Designing an antibody Fv against a halobacterial output domain-containing protein

The target is a halobacterial output domain-containing protein, or one domain of it: MNSLEPTADVDTADEQLSMAVVDLVARTSDTDPVELEPLYDAIDPDLLDSLPAEAGFTSLEFAYHGYIVTVTATGESVEVTLEDGGGSADESTDTRIDSSP

The starting Fv, numbered sequentially along each chain, is: VH: QVQLQESGPGLVKPSETLSLTCTVSGFSLTSYAVHWVRQAPGKGLEWLGVIYPKGAKIYNTPFTSRLTISVDTSKNQFSLKLSSVTAADTAVYYCARSEGDYIDHWGQGTLVTVSS VL: EIVLTQSPDFQSVTPKEKVTITCRASQSVDDYLHWYQQKPDQSPKLLIKHASELASGIPSRFSGSGSGTDFTLTINSLEAEDAATYYCQQSYSKVLTFGQGTKLEIK

Here is the predicted structure of the unmutated complex.
């Protein structure tokens, strides 16, 4: 699993954006998808899943599970990108570093 | 009564960041989507972006690399930051509220001039 | 991007006349088309929502019609206070766009 590449290109004929977002966040955070916060608490999934069909769609941004999620139209596909929003993963790493012998 | 009021500096130097705040009253930012719209002098209306009640944001394409919209629900405020401004960013900036899919209330607007 | 093209860009009009402004969308927007009035040095104000629904407090001389790609704003018996710029705006897309505007002046 390559957690350093927090980007996914979504072929919307084959996959809903809501599922692609959950999968990317789960892989990037090394977390079982069932243990993520419900996507509905962060964004209306219907809003997210409707974007590929919209003319003139450019990008959408929202916070989810400690990341800033950006969804961008790229020609005929949609790219999902994650940026660290100052999430708890960094806190855990700093704590473990301090306790190392 | 629903009100929106823009505030911020009226003059910004080129290459700097334009920063505006909209203070709202009579409604909750957790219940309505809010927008930024601008109008260059003598020109039409240009939609910049929206922030939804749950915090999701959509930016108009030309602005995706320079624009940030944020909200502070506890202060009844949302804000705009536009980086690397040029004279082309000189405009009246409006904050606005939408009910569903149409804008039903507008702020009074604030003129921002980008000048060296 | 959904482009809205208004006609005319400018019109000089006589009071009490009927005025018609059109908005043409580059693709169907169903009835997700709204009209705004902007008087000189003022903020825009909602006139018509969803192609034909008059907004609260708007005089009945204003009306809207159309669906799909072709929409019309009508002012029946123009009044001097109606001198303003009028904009259509679509919300069929989550990326909102405005028409370029139609300026009405009183002659």
């Amino acid at each position: 699993m390559n957690s350093l590449e927090p980007t996914a290109d979504v072929d919307t004929a084959d996959e809903q954006l809501s599922m692609a977002v959950v999968d990317l966040v789960a892989r990037t955070s090394d977390t079982d998808p069932v243990e993520l916060e419900p996507l509905y608490d962060a964004i209306d999934p219907d809003l997210l899943d409707s974007l590929p069909a919209e003319a003139g769609f450019t990008s959408l941004e929202f916070a989810y599970h400690g990341y800033i999620v950006t969804v961008t139209a790229t020609g005929e596909s949609v790219e999902v990108t994650l940026e660290d929003g100052g999430g708890s993963a960094d806190e855990s790493t700093d704590t473990r570093i301090d306790s190392s012998p | 009564q629903v009100q929106l009021q823009e505030s911020g500096p009226g003059l910004v130097k080129p290459s700097e960041t334009l920063s505006l705040t909209c203070t709202v009253s009579g409604f909750s930012l957790t219940s309505y989507a809010v927008h930024w719209v601008r109008q260059a002098p003598g020109k039409g209306l240009e939609w910049l972006g929206v922030i939804y009640p749950k915090g999701a944001k959509i930016y108009n394409t030309p602005f995706t690399s320079r624009l940030t919209i944020s909200v502070d629900t506890s202060k009844n405020q949302f804000s705009l930051k536009l980086s690397s401004v040029t004279a082309a960013d000189t405009a009246v900036y409006y904050c606005a509220r939408s009910e569903g899919d149409y804008i039903d209330h507008w702020g009074q607007g604030t003129l921002v001039t980008v000048s060296s | 991007e959904i482009v809205l093209t208004q006609s005319p860009d400018f019109q000089s009009v006589t009071p009490k006349e009927k005025v018609t402004i059109t908005c043409r969308a580059s693709q169907s927007v169903d009835d997700y088309l709204h009209w705004y009035q902007q008087k000189p040095d003022q903020s825009p104000k909602l006139l018509i929502k969803h192609a034909s629904e008059l907004a609260s407090g708007i005089p009945s001389r204003f009306s809207g019609s159309g669906s799909g790609t072709d929409f019309t704003l009508t002012i029946n018996s123009l009044e001097a206070e109606d001198a303003a710029t009028y904009y259509c705006q679509q919300s069929y897309s989550k990326v909102l766009t405005f028409g370029q505007g139609t300026k009405l002046e009183i002659k």

All structures and outcomes here are computed rather than measured, so read every effect on binding as a prediction.

Light-chain K94G is worth a look, because it is predicted to impair binding relative to the starting design, our first template. Lys94, in CDR-L3, lies against target Leu47 and Glu54, and holds Glu54 through both a salt bridge and a backbone hydrogen bond. Glycine removes the side chain and probably loosens the loop, and the design has no reliable placement on the target. The template stays as it is.

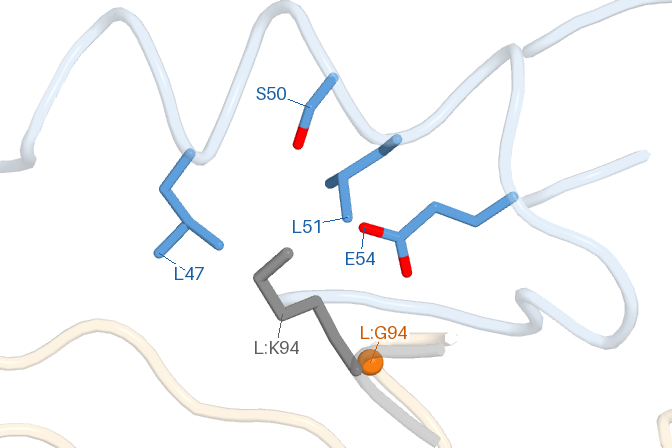
Light-chain K94G is overlaid on the template's pose, with the old side chain gray, the new residue orange, and target Leu47, Ser50, Leu51 and Glu54 blue. Here and below, any dashes link polar atoms that lie close in one sampled model; only those that persist from model to model count as bonds in the text.

Computed against the same template, light-chain K94F comes out negative for binding. Phenylalanine offers plenty of nonpolar surface for target Leu47, but its ring cannot replace lysine's polar interaction with target Glu54. No convincing pose emerges, which suggests that bulk alone does not satisfy this position. Lys94 stays.

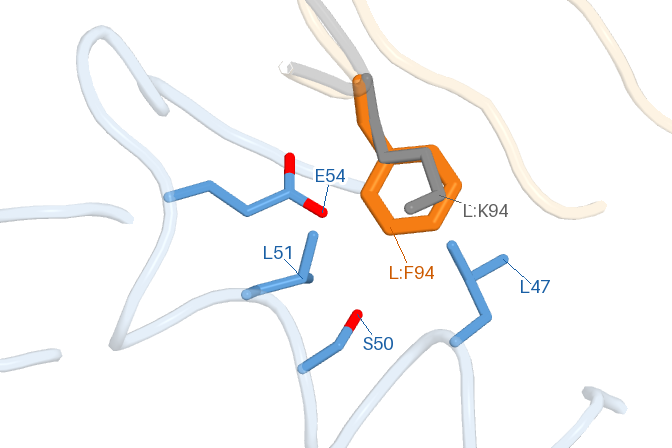
Light-chain K94F is overlaid on the template's pose beside target Leu47, Ser50, Leu51 and Glu54.

The next design models light-chain S93G with K94N, and the pair appears to impair binding. In the template, Ser93 hydrogen-bonds to the backbone of target Ala55. Glycine has no hydroxyl to offer, while asparagine lacks the reach and charge that Lys94 brings to target Leu47 and Glu54. The pose is uncertain and either change could be responsible, so neither is kept.

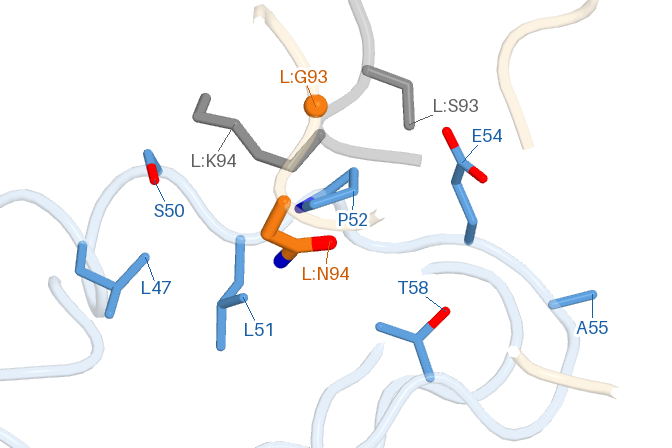
Light-chain S93G and K94N are shown with nearby target residues, including Leu47, Glu54 and Ala55.

Here's the takeaway for light-chain L54S with K94H: predicted binding improves. Position 54, in CDR-L2, makes no consistent target contact as either residue. His94 keeps the packing against target Leu47 and Glu54 and the backbone hydrogen bond, trades the salt bridge for another hydrogen bond to Glu54, and adds target Leu51. Elsewhere, heavy-chain Ile58 picks up target Leu51, and heavy-chain Thr64 meets target Ser59. A ring with polar nitrogens plausibly suits a spot where leucines adjoin a carboxylate, though this design cannot separate the two changes. Both enter the template.

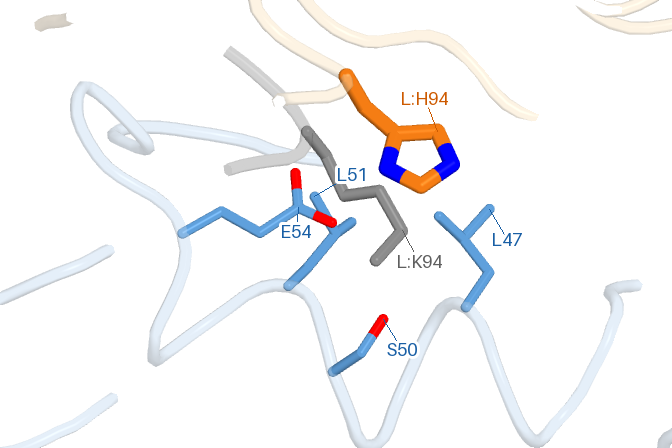
Light-chain K94H is shown among target Leu47, Ser50, Leu51 and Glu54.

Heavy-chain I58H with light-chain S93I greatly weakens predicted binding. Ile58, in CDR-H2, rests on Leu51 from a target helix and Leu60 from a target strand. Histidine brings polarity to that greasy patch, while isoleucine at light-chain 93 removes a hydroxyl beside the backbone of target Ala55. Either mismatch might explain why the Fv finds no dependable pose, and both changes are dropped.

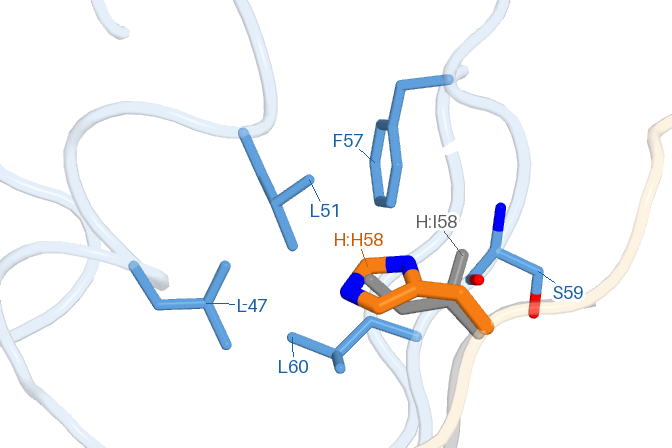
Heavy-chain I58H is overlaid on the template's pose near target Leu47, Leu51, Phe57 and Leu60.

Heavy-chain I58T deserves attention, because on its own it sharply impairs modeled binding. Threonine is branched like isoleucine, but it is shorter and presents a hydroxyl where target Leu51 and Leu60 offer hydrocarbon. With no trustworthy pose the new contacts cannot be read, but the likely cost is lost hydrophobic packing. The template keeps Ile58.

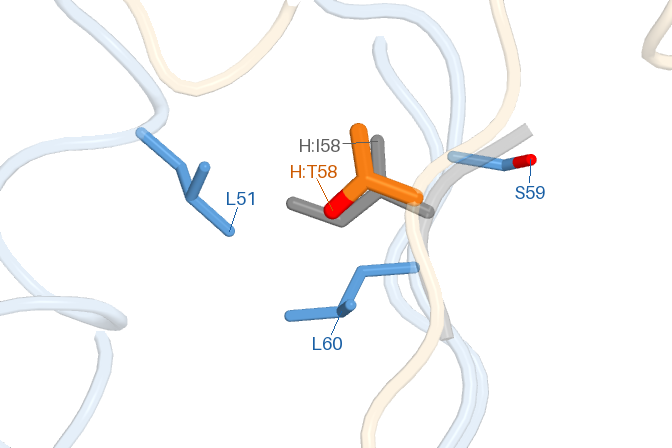
Heavy-chain I58T is shown with target Leu51, Ser59 and Leu60.

Set against the template, heavy-chain Y52F computes as positive for binding. Tyr52, in CDR-H2, only grazes target Leu47 at this stage, whereas Phe52 packs against Ser100 near the end of the target chain. Removing the hydroxyl may let the ring settle without a polar group to satisfy. The contacts explain the gain poorly, however, since heavy-chain Ile58 also loses target Leu60. Phe52 is carried forward.

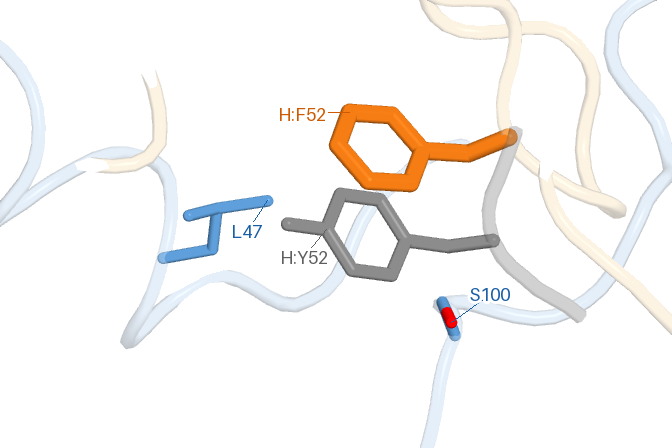
Heavy-chain Y52F is shown with target Leu47 and Ser100.

What is modeled next is heavy-chain G55V with Y59N, and it appears to impair binding severely. Both CDR-H2 residues make only glancing contacts in the template, Gly55 with target Glu61 and Ile97, and Tyr59 with target Ser59. Such light contacts hardly account for the loss of a well-defined pose. Valine may strain a turn that needs glycine, or the tyrosine may help support the loop. The template is unchanged.

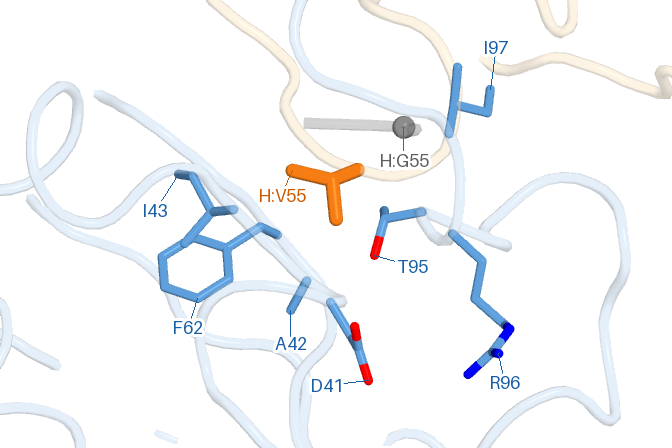
Heavy-chain G55V is overlaid on the template's pose near target residues including Ala42, Ile43, Phe62 and Ile97.

For light-chain V95P, the upshot is that predicted binding deteriorates badly. Proline sits against target Gly56 just as valine does, but the pose moves. Light-chain His94 loses target Leu47 and Leu51, and light-chain Ile2 loses target Ala55. New packing of heavy-chain Ile58 on target Leu60 and light-chain Ser93 on target Glu54 evidently does not compensate. Proline's constrained backbone probably reshapes CDR-L3 and draws the histidine off the leucines. Val95 stays.

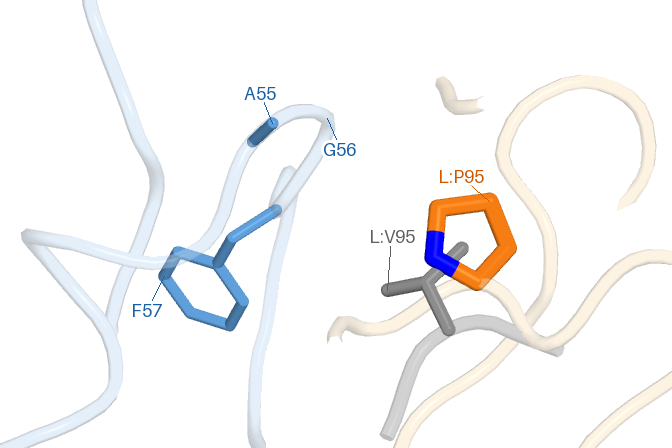
Light-chain V95P is shown beside target Ala55, Gly56 and Phe57.

Light-chain Y92N strengthens predicted binding. Neither tyrosine nor asparagine at this CDR-L3 position touches the target consistently, so direct contacts do not explain the result. The pose does shift, and a smaller side chain may let the neighboring loop residues sit more comfortably. Asn92 joins the template.

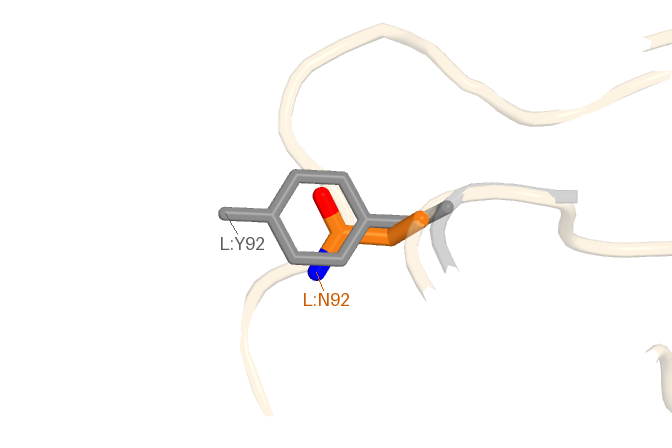
Light-chain Y92N is shown with no target residue near enough to draw.

Heavy-chain K54N with A56W merits a look, because it is expected to impair binding greatly. In the template's CDR-H2, Lys54 hydrogen-bonds to the backbone of target Tyr40 and leans on target Ala42, while Ala56 meets target Ile43. Asparagine may be too short to reach that backbone, and tryptophan may be too large and rigid to fit. The design gives no reliable pose to distinguish these possibilities, and both changes are discarded.

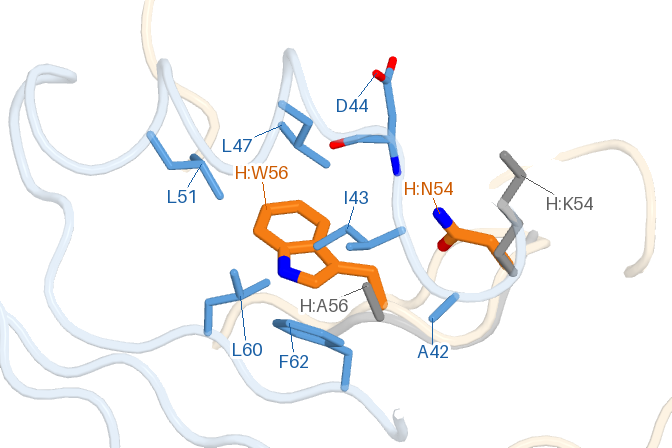
Heavy-chain K54N and A56W are overlaid on the template's pose near target residues including Ala42, Ile43, Leu47 and Phe62.

Compared with the template, heavy-chain I58Q computes as strongly negative for binding. Ile58 now packs only against target Leu51, yet replacing it leaves the Fv without a clear placement. Glutamine has ample length but ends in a polar amide. Taken with the threonine result, this points to a need for a nonpolar side chain of suitable shape, and Ile58 remains.

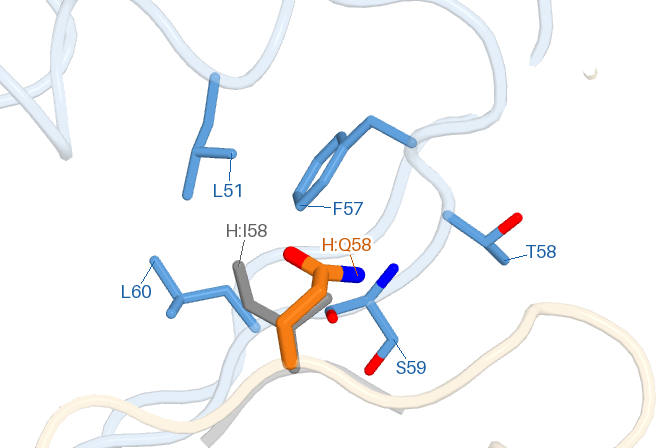
Heavy-chain I58Q is overlaid on the template's pose by target Leu51, Phe57, Thr58, Ser59 and Leu60.

Modeled together, heavy-chain A56M and Y59R appear to leave binding about where it was. Met56 keeps alanine's contact with target Ile43 and extends to target Leu51, Leu60 and Phe62. Arg59, like the tyrosine, merely brushes target Ser59 and Glu61. Meanwhile heavy-chain Lys54 loses target Ala42, and heavy-chain Thr64 loses target Ser59. The hydrophobic patch seems to have room for a flexible side chain, but gains and losses may cancel. Neither change is adopted from this design.

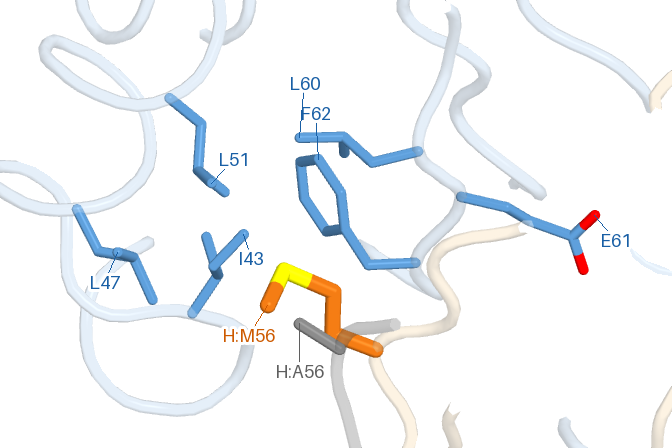
Heavy-chain A56M is shown among target residues including Ile43, Leu51, Leu60 and Phe62.

The takeaway for light-chain S93K is that computed binding deteriorates. Serine's hydrogen bond to the backbone of target Ala55 disappears, and lysine lies against target Glu54 without forming a salt bridge. The Fv repositions, so that light-chain Val95 packs against target Glu54 and Phe57 and makes a backbone hydrogen bond to Glu54. Despite those additions, the new arrangement seems a poorer fit. Ser93 stays.

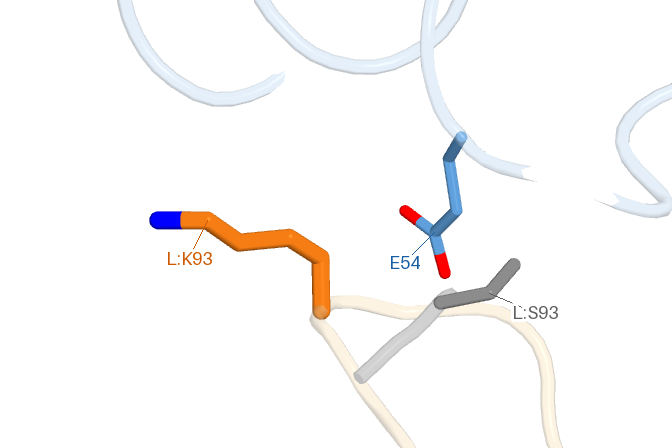
Light-chain S93K is shown beside target Glu54, with the template laid onto the new pose.

Heavy-chain F52M with Y59R strengthens modeled binding. Phe52 rests on target Leu47 in the current template, and Met52 preserves that contact with a more adaptable side chain. Arg59 hydrogen-bonds to target Ser59, which tyrosine only skims, and heavy-chain Lys57 gains packing against target Glu61. A firmer hold on the target strand is a plausible reason for the gain. Arg59 makes no such bond when paired with A56M, however, and neither change is tested alone, so the credit belongs to the pair. Both go into the template.

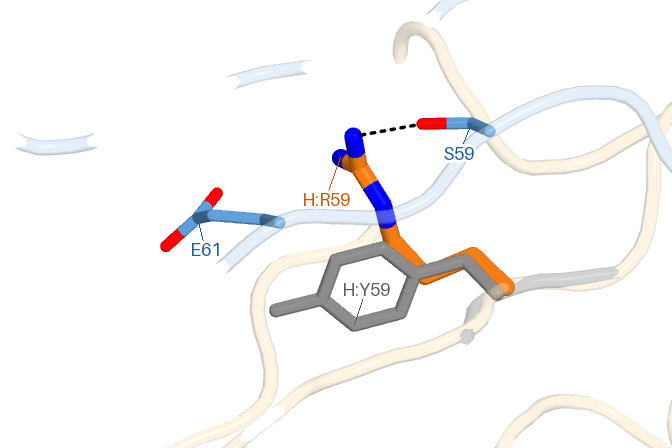
Heavy-chain Y59R is shown with target Ser59 and Glu61.

Light-chain S93A is worth noting, because it hardly moves predicted binding. Alanine gives up the hydrogen bond to target Ala55 and only lightly touches that residue and target Glu54, while heavy-chain Lys57 loses its packing against target Glu61. The serine's bond therefore looks dispensable, and given the lysine result, small size may matter more here. The template retains Ser93.

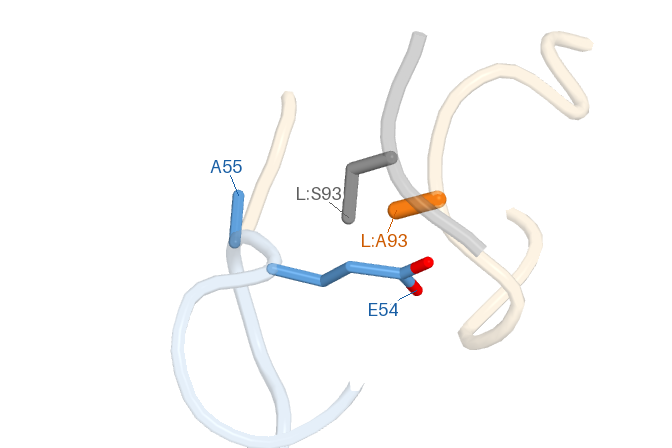
Light-chain S93A is shown next to target Glu54 and Ala55.

Computed against the template, light-chain H94K is negative for binding. The restored lysine still reaches target Leu47 and Leu51 and keeps the backbone hydrogen bond to target Glu54. It lacks histidine's packing and additional hydrogen bond with Glu54, and the original salt bridge does not return. Heavy-chain Thr64 also loses target Ser59. This reversal isolates position 94 and supports a contribution from histidine itself, probably through engaging the leucines and the glutamate at once. His94 stays.

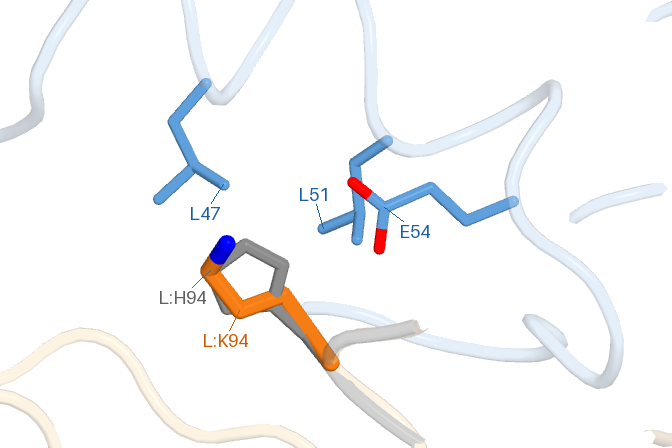
Light-chain H94K is shown with target Leu47, Leu51 and Glu54.

The best design overall carries heavy-chain Y52M (by way of phenylalanine) and Y59R, together with light-chain L54S, Y92N and K94H. It is predicted to bind far better than the start, and its interface is modeled with confidence. Its sequence is: VH: QVQLQESGPGLVKPSETLSLTCTVSGFSLTSYAVHWVRQAPGKGLEWLGVIMPKGAKIRNTPFTSRLTISVDTSKNQFSLKLSSVTAADTAVYYCARSEGDYIDHWGQGTLVTVSS VL: EIVLTQSPDFQSVTPKEKVTITCRASQSVDDYLHWYQQKPDQSPKLLIKHASESASGIPSRFSGSGSGTDFTLTINSLEAEDAATYYCQQSNSHVLTFGQGTKLEIK

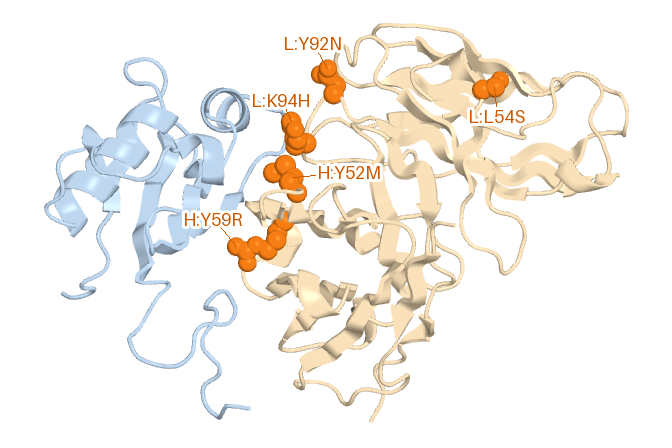
The whole final complex is shown with the target pale blue, the binder pale orange, and side chains that differ from the start as orange spheres.

The predictions favor a binder that covers target Leu47 and Leu51 and makes hydrogen bonds around them. The clearest preferences are a nonpolar isoleucine at heavy-chain 58, against target Leu51, and a histidine at light-chain 94, spanning both leucines and target Glu54. Heavy-chain 52 does well with a hydrophobic side chain lacking a hydroxyl, and alanine is enough at heavy-chain 56, against target Ile43.

Around that core, the favored design holds the target strand through heavy-chain Lys57, which pairs backbones and forms a salt bridge with target Glu61, and heavy-chain Arg59, which bonds to target Ser59. Heavy-chain framework residues Thr61 and Thr64 meet target Thr58, and heavy-chain Lys54 reaches the backbone of target Tyr40. None of these is changed alone, so their individual worth is less certain. Along the target loop from Glu54 to Gly56, the predictions favor a small residue at light-chain 93 and valine at light-chain 95, with asparagine at light-chain 92 apparently helping indirectly.

They argue against polar residues at heavy-chain 58 and, in the light chain, against lysine at 93, proline at 95, and glycine or phenylalanine at 94. The heavy-chain pairs G55V with Y59N and K54N with A56W are also strongly disfavored, though in each case the responsible change is unknown.